# Interface mutations in a minibinder against a DUF3892 protein

## The binding site

The site posed a problem of mixed chemistry: a binder had to cover nonpolar side chains on strands and loops while accommodating the hydroxyl groups and positive charges among them. The target was a DUF3892 domain-containing protein from Verrucomicrobiota, and the binder was a helical miniprotein of 64 residues. Binding was never measured; all structures and outcomes here came from computational prediction.

Target sequence: MARPVHRRTITFAQKAYSYDPHERIESIGGLNSDKSRWKLSQQAAISAIESGTDEFVVVTKERTERIVVVTYAGQKYLKTEHESKGSDSLLALPSS

Starting binder sequence: MSRMERDIAEFRRALRELEKVEIPEEFRELLRILRDIVEDGEAESAEEVEIFRDLARWVLRRAQ

In the starting model, the binder's second helix lay across target Val59, Thr11 and Leu31, the following loop faced target Lys35 and Arg37, and the third helix ran along the target's C-terminal segment. Each mutant was built on and compared with the baseline, the best design up to that point.

## The third helix and the rim of the site

Trp58→Tyr was called as making no appreciable difference to predicted binding, and was not kept. In the binder's third helix, tryptophan had rested against target Leu93, whereas the smaller tyrosine only grazed target Val59, Ser89 and Ala92. Binder Pro24 also parted from target Lys61. The larger ring system therefore seemed dispensable.

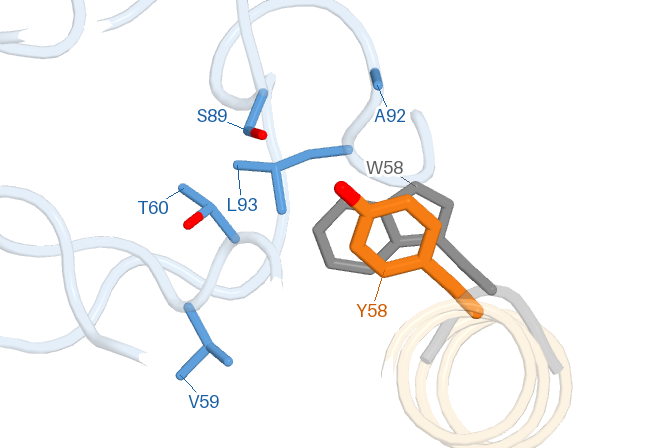
Trp58→Tyr near target Val59, Ser89, Ala92 and Leu93, with the old side chain in gray, the new one in orange and target residues in blue. Here and below, any dashes link polar atoms that lie close in one sampled model; the text counts only contacts that most of the models share.

With Leu55→Tyr, binding was expected to be better, and this mutant became the baseline. Tyrosine kept leucine's contacts with target Thr11 and Pro94. One helical turn away, binder Ile51 gained a contact with target Phe12, although binder Pro24 left target Lys61. The broad aromatic ring may have filled the space between strand and loop more completely.

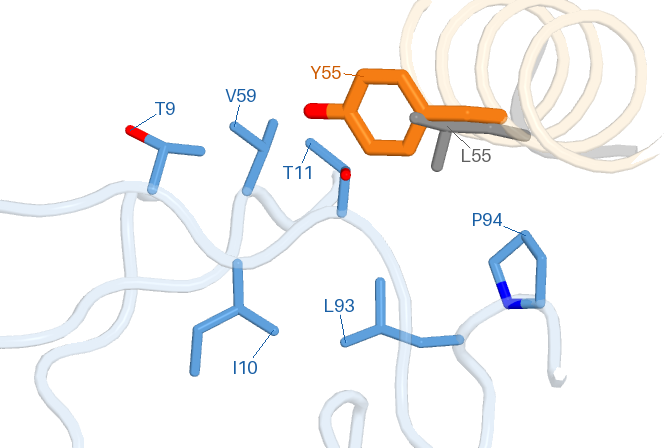
Leu55→Tyr among target Thr9, Thr11, Val59, Leu93 and Pro94.

Against the target, the Glu26→Asp mutant was predicted to perform on par with the baseline, so glutamate stayed. Shortening this second-helix side chain removed a salt bridge to target Arg7 and a hydrogen bond to target Thr9, and binder Ile37 lost touch with target Arg37. The polar links apparently contributed little, as is common where water competes for them.

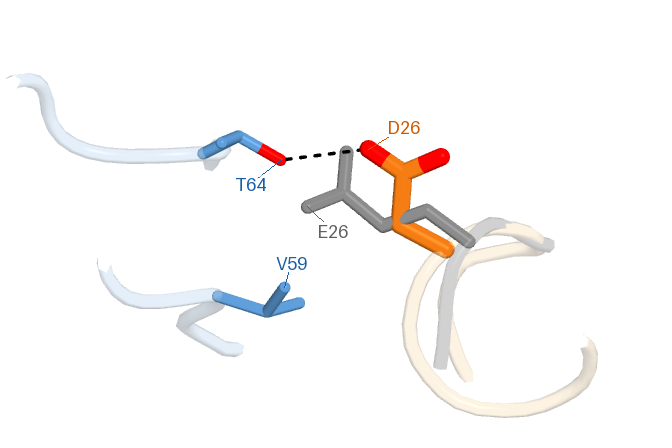
Glu26→Asp near target Val59 and Thr64, with the old binder superimposed on the new pose.

For Asp54→Pro, the computed verdict was far worse, and the mutation was dropped. Aspartate had lain against target Pro94, but the mutant could not be placed reliably on the target. Proline lacks the amide hydrogen needed within a helix, so it probably distorted the third helix right beside binder Tyr55.

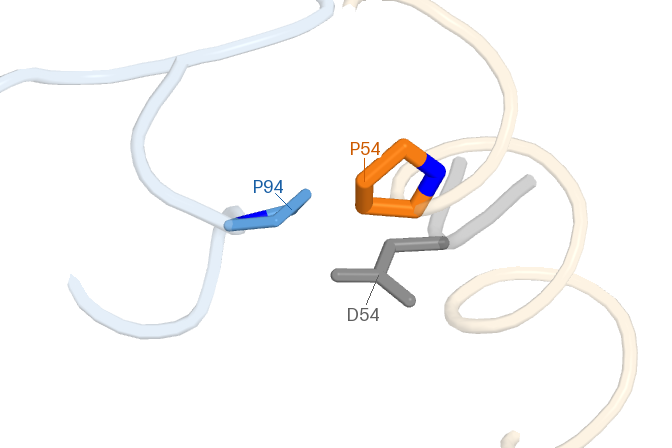
Asp54→Pro beside target Pro94.

## The basic patch and the nonpolar centre

Binding with Ala43→Ser was expected to be comparable, and the baseline stood. Both side chains at this binder loop position only skimmed target Arg37, and the added hydroxyl found no steady partner on the target.

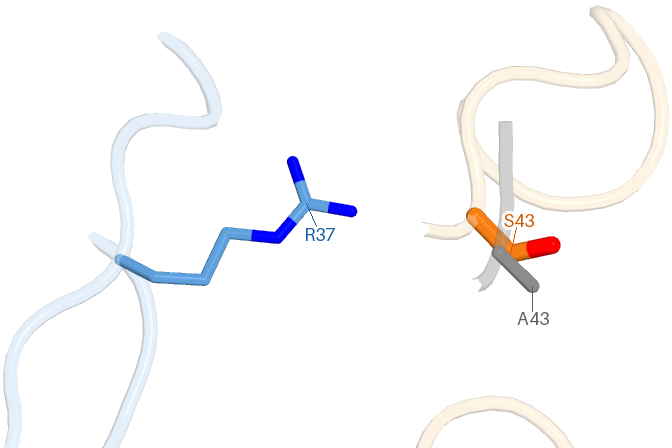
Ala43→Ser beside target Arg37.

The mutant combining Phe27→His and Glu48→Asp performed far worse than the baseline in the prediction and was set aside. Binder Phe27 had covered target Val59, and binder Glu48 had formed a salt bridge with target Arg37; the mutant had no dependable bound arrangement. Histidine is more polar than phenylalanine and aspartate has less reach than glutamate, so either change, or both, could have been responsible.

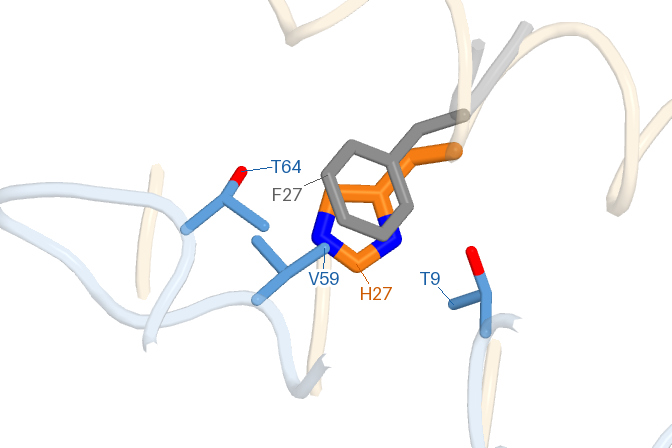
Phe27→His near target Thr9, Val59 and Thr64, with the mutant superimposed on the earlier design's pose.

Tyr55→Val was called worse for predicted binding, and tyrosine was retained. Valine still touched target Thr11 and Pro94, so the contact partners alone did not explain the decline. A small, β-branched side chain plausibly buried less surface and suited the helix less well.

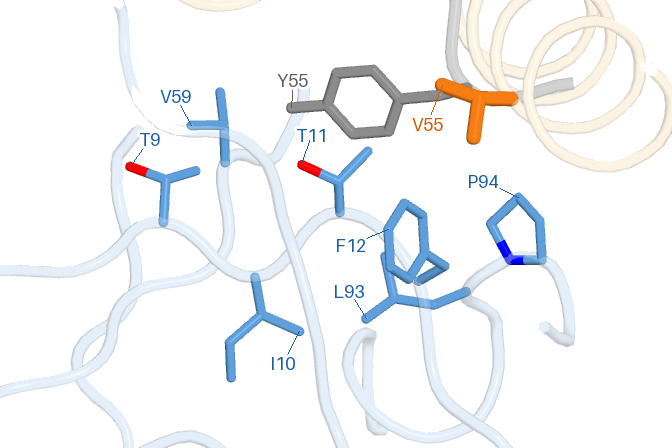
Tyr55→Val among target Thr11, Phe12, Val59, Leu93 and Pro94.

With Tyr55→Arg, binding was expected to be far poorer, and the baseline was unchanged. Where tyrosine had nestled against target Thr11 and Pro94, arginine yielded no trustworthy complex. It offered ample length, but burying its charge on this largely nonpolar surface was probably costly.

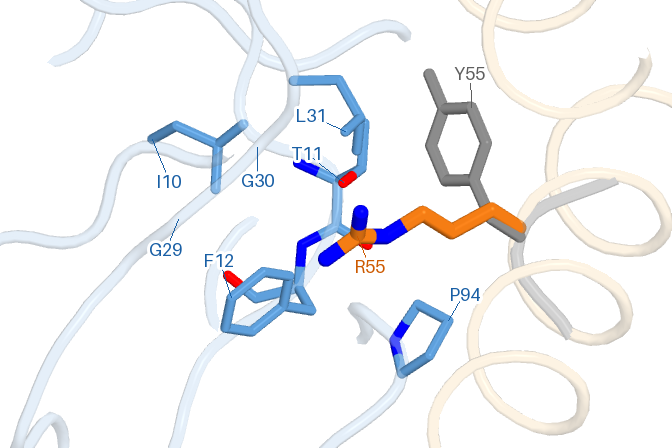
Tyr55→Arg near target Thr11, Phe12, Leu31 and Pro94, with the mutant overlaid on the earlier design's pose.

The Glu44→Asp mutant performed level with the baseline in the model and was not adopted. In the binder's loop, glutamate had both lain along target Arg37 and paired with its charge. Aspartate kept only the salt bridge, suggesting that the extra packing mattered little.

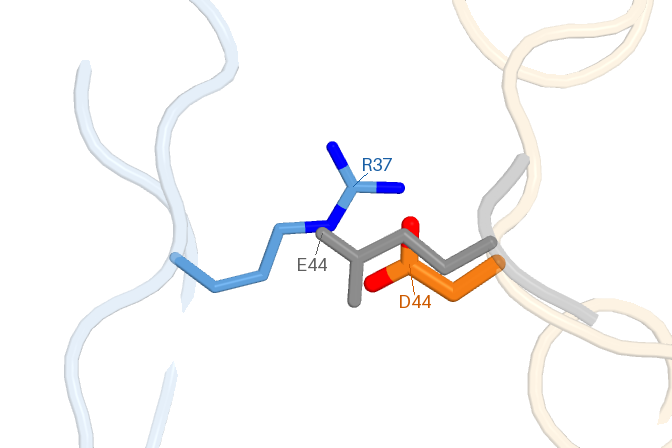
Glu44→Asp beside target Arg37.

For Asp36→Val together with Glu42→His, the predicted call was no real difference, and neither was carried forward. Binder Val36 settled against target Lys35, which aspartate had scarcely reached. Binder His42 gave up the salt bridge to that lysine but preserved a backbone hydrogen bond to target Arg37. Binder Asp40 also lost its bridge to the lysine, and binder Ile37 its contact with the arginine. Either these interactions were worth little or the new packing offset their loss.

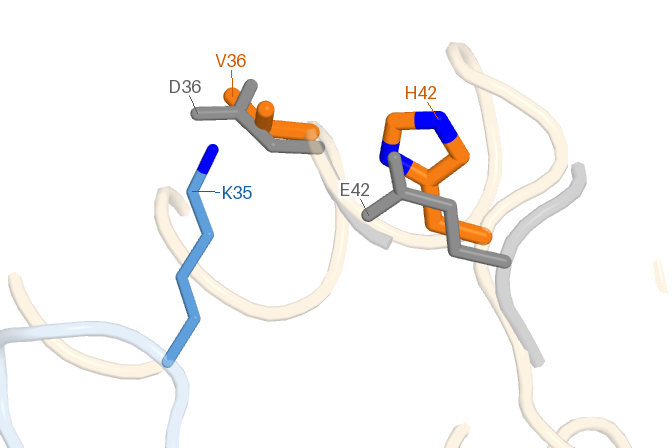
Glu42→His and Asp36→Val near target Lys35.

With Glu44→Gln, binding was predicted to be comparable, leaving the baseline in place. The neutral amide still leaned on target Arg37 but could not form the salt bridge. Together with the aspartate mutant, this implied that position 44 could spare either its charge or some of its length.

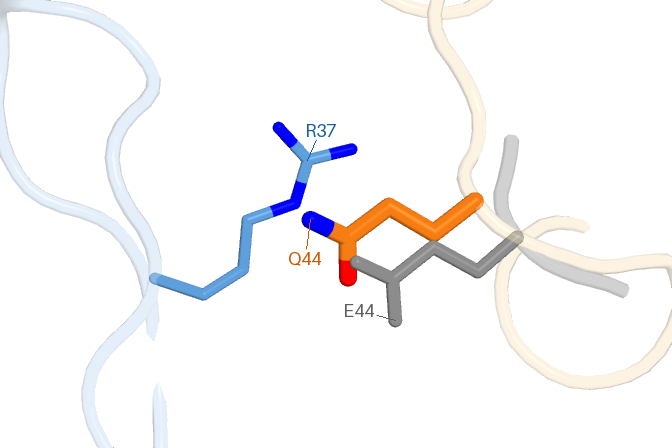
Glu44→Gln beside target Arg37.

Against the target, the Glu48→Arg mutant was computed to perform far worse than the baseline and was discarded. The third-helix glutamate had paired with target Arg37, and reversing its charge left no well-defined complex. Replacing attraction with repulsion between two arginines was the likely cause.

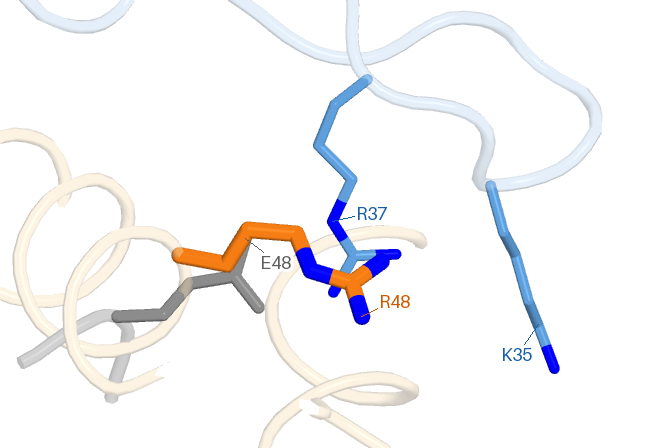
Glu48→Arg near target Lys35 and Arg37, with the mutant overlaid on the earlier design's pose.

## The target's tail and Lys61 loop

Glu50→Arg combined with Arg62→Leu was called far better in the prediction, and both entered the baseline. Binder Glu50 had lacked a steady partner, whereas Arg50 donated a hydrogen bond to the backbone of target Ser95. Binder Arg62 had only brushed target Thr60, Lys61, Ser89 and Ala92, whereas Leu62 made a backbone hydrogen bond to Lys61. The salt bridge from binder Glu26 to target Arg7 disappeared, as did a hydrogen bond from binder Trp58 to the backbone of target Ala92. The new bonds may have secured the third helix near both ends, but neither mutation was tested alone.

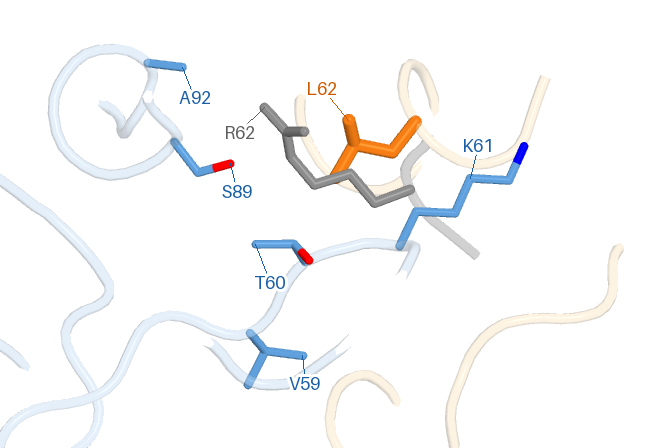
Arg62→Leu among target Thr60, Lys61, Ser89 and Ala92.

With Leu62→Val, binding was expected to be poorer, so leucine remained. Valine touched target Thr60 but lost the backbone bond to target Lys61. Second-helix contacts shifted too: binder Glu26 left target Val59 and regained Arg7, while binder Phe27 exchanged target Thr60 for Thr9 and Thr64. Since a leucine side chain cannot form hydrogen bonds, its advantage may have lain in how it positioned the backbone.

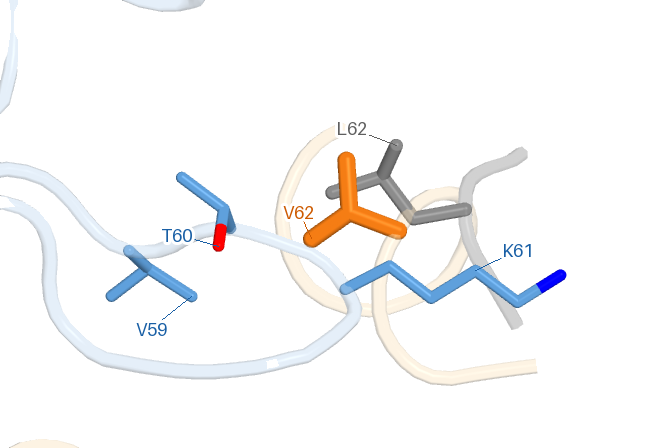
Leu62→Val near target Val59, Thr60 and Lys61.

The Glu47→Arg mutant fared far worse than the baseline in the model and was not kept. Both residues made only glancing contact with target Ser96, which did not account for so large an effect. However, binder Arg50 lost its hydrogen bond to the target Ser95 backbone. Glu47, about one helical turn away, may have oriented that arginine, whereas a second positive charge would have repelled it.

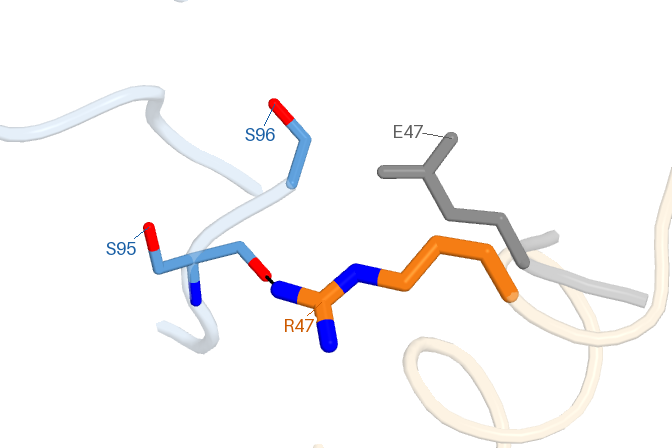
Glu47→Arg near target Ser95 and Ser96.

## The surface around target Leu31

For Ile33→Met, the predicted call was better, and the mutant became the baseline. Isoleucine in the second helix had hardly reached target Asn32, Ser33 and Lys35, whereas methionine lay against target Leu31, Ser33 and Lys35. Its longer, flexible chain presumably followed this surface more closely. The gain came even though binder Leu34 lost contact with target Leu31, and binder Asp40 and Glu42 lost their salt bridges to target Lys35.

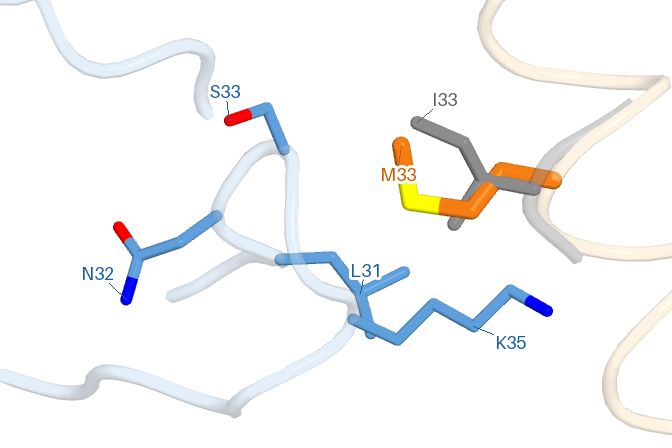
Ile33→Met among target Leu31, Asn32, Ser33 and Lys35.

With Glu48→Gln, binding was expected to be far poorer, and glutamate was retained. The salt bridge to target Arg37 gave way to marginal contacts with target Leu31 and Arg37. Hydrogen bonds from the binder Glu42 backbone to target Arg37, and from binder Arg50 to the target Ser95 backbone, also vanished. Because glutamine nearly matches glutamate in size, the result pointed to the negative charge itself.

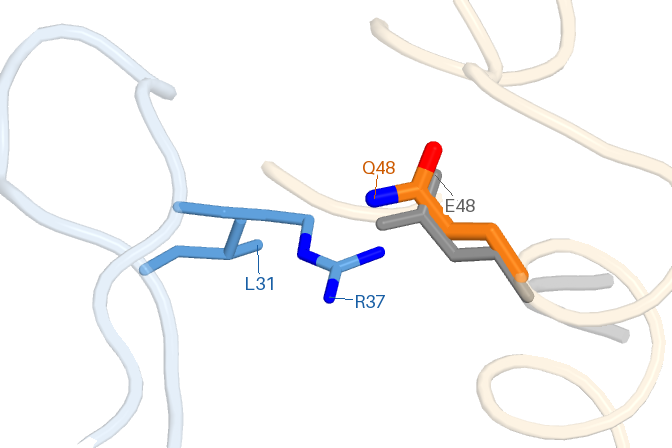
Glu48→Gln near target Leu31 and Arg37.

## The interface as a whole

The best design carried Ile33→Met, Glu50→Arg, Leu55→Tyr and Arg62→Leu. It ranked far above the start in predicted binding, and its interface was modelled with confidence.

Final binder sequence: MSRMERDIAEFRRALRELEKVEIPEEFRELLRMLRDIVEDGEAESAEEVRIFRDYARWVLRLAQ

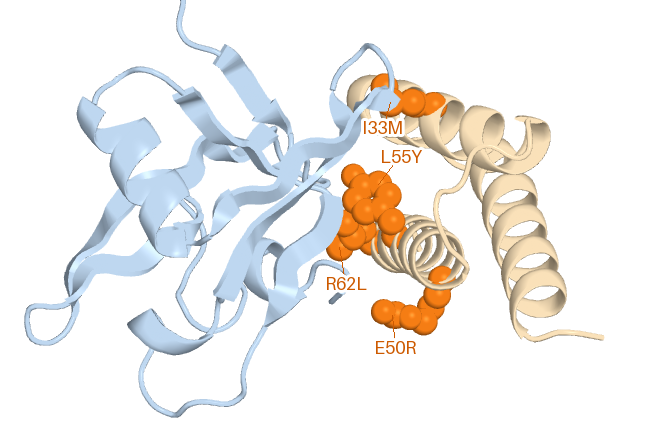
The final complex, with the target in pale blue, the binder in pale orange and side chains that differ from the start as orange spheres.

The predictions favored a binder that combined close packing with a well-placed negative charge. Glutamate at binder position 48 was preferred opposite target Arg37, a large uncharged aromatic at 55 against target Thr11 and Pro94, and a flexible nonpolar chain at 33 over target Leu31 and Lys35. Binder Arg50 and Leu62 were favored as a pair, engaging target Ser95 and Lys61, with binder Glu47 possibly supporting the arginine. Binder Phe27, Leu30, Ile37, Ile51 and Phe52 supplied further nonpolar cover, although none was varied alone.

The substitutions tried at binder positions 26, 36, 42, 43, 44 and 58 were tolerated, including several that broke salt bridges. The predictions argued against neutralizing or reversing the charge at 48, combining His27 with Asp48, placing arginine at 47 or 55, using valine at 55 or 62, and interrupting the third helix with proline at 54.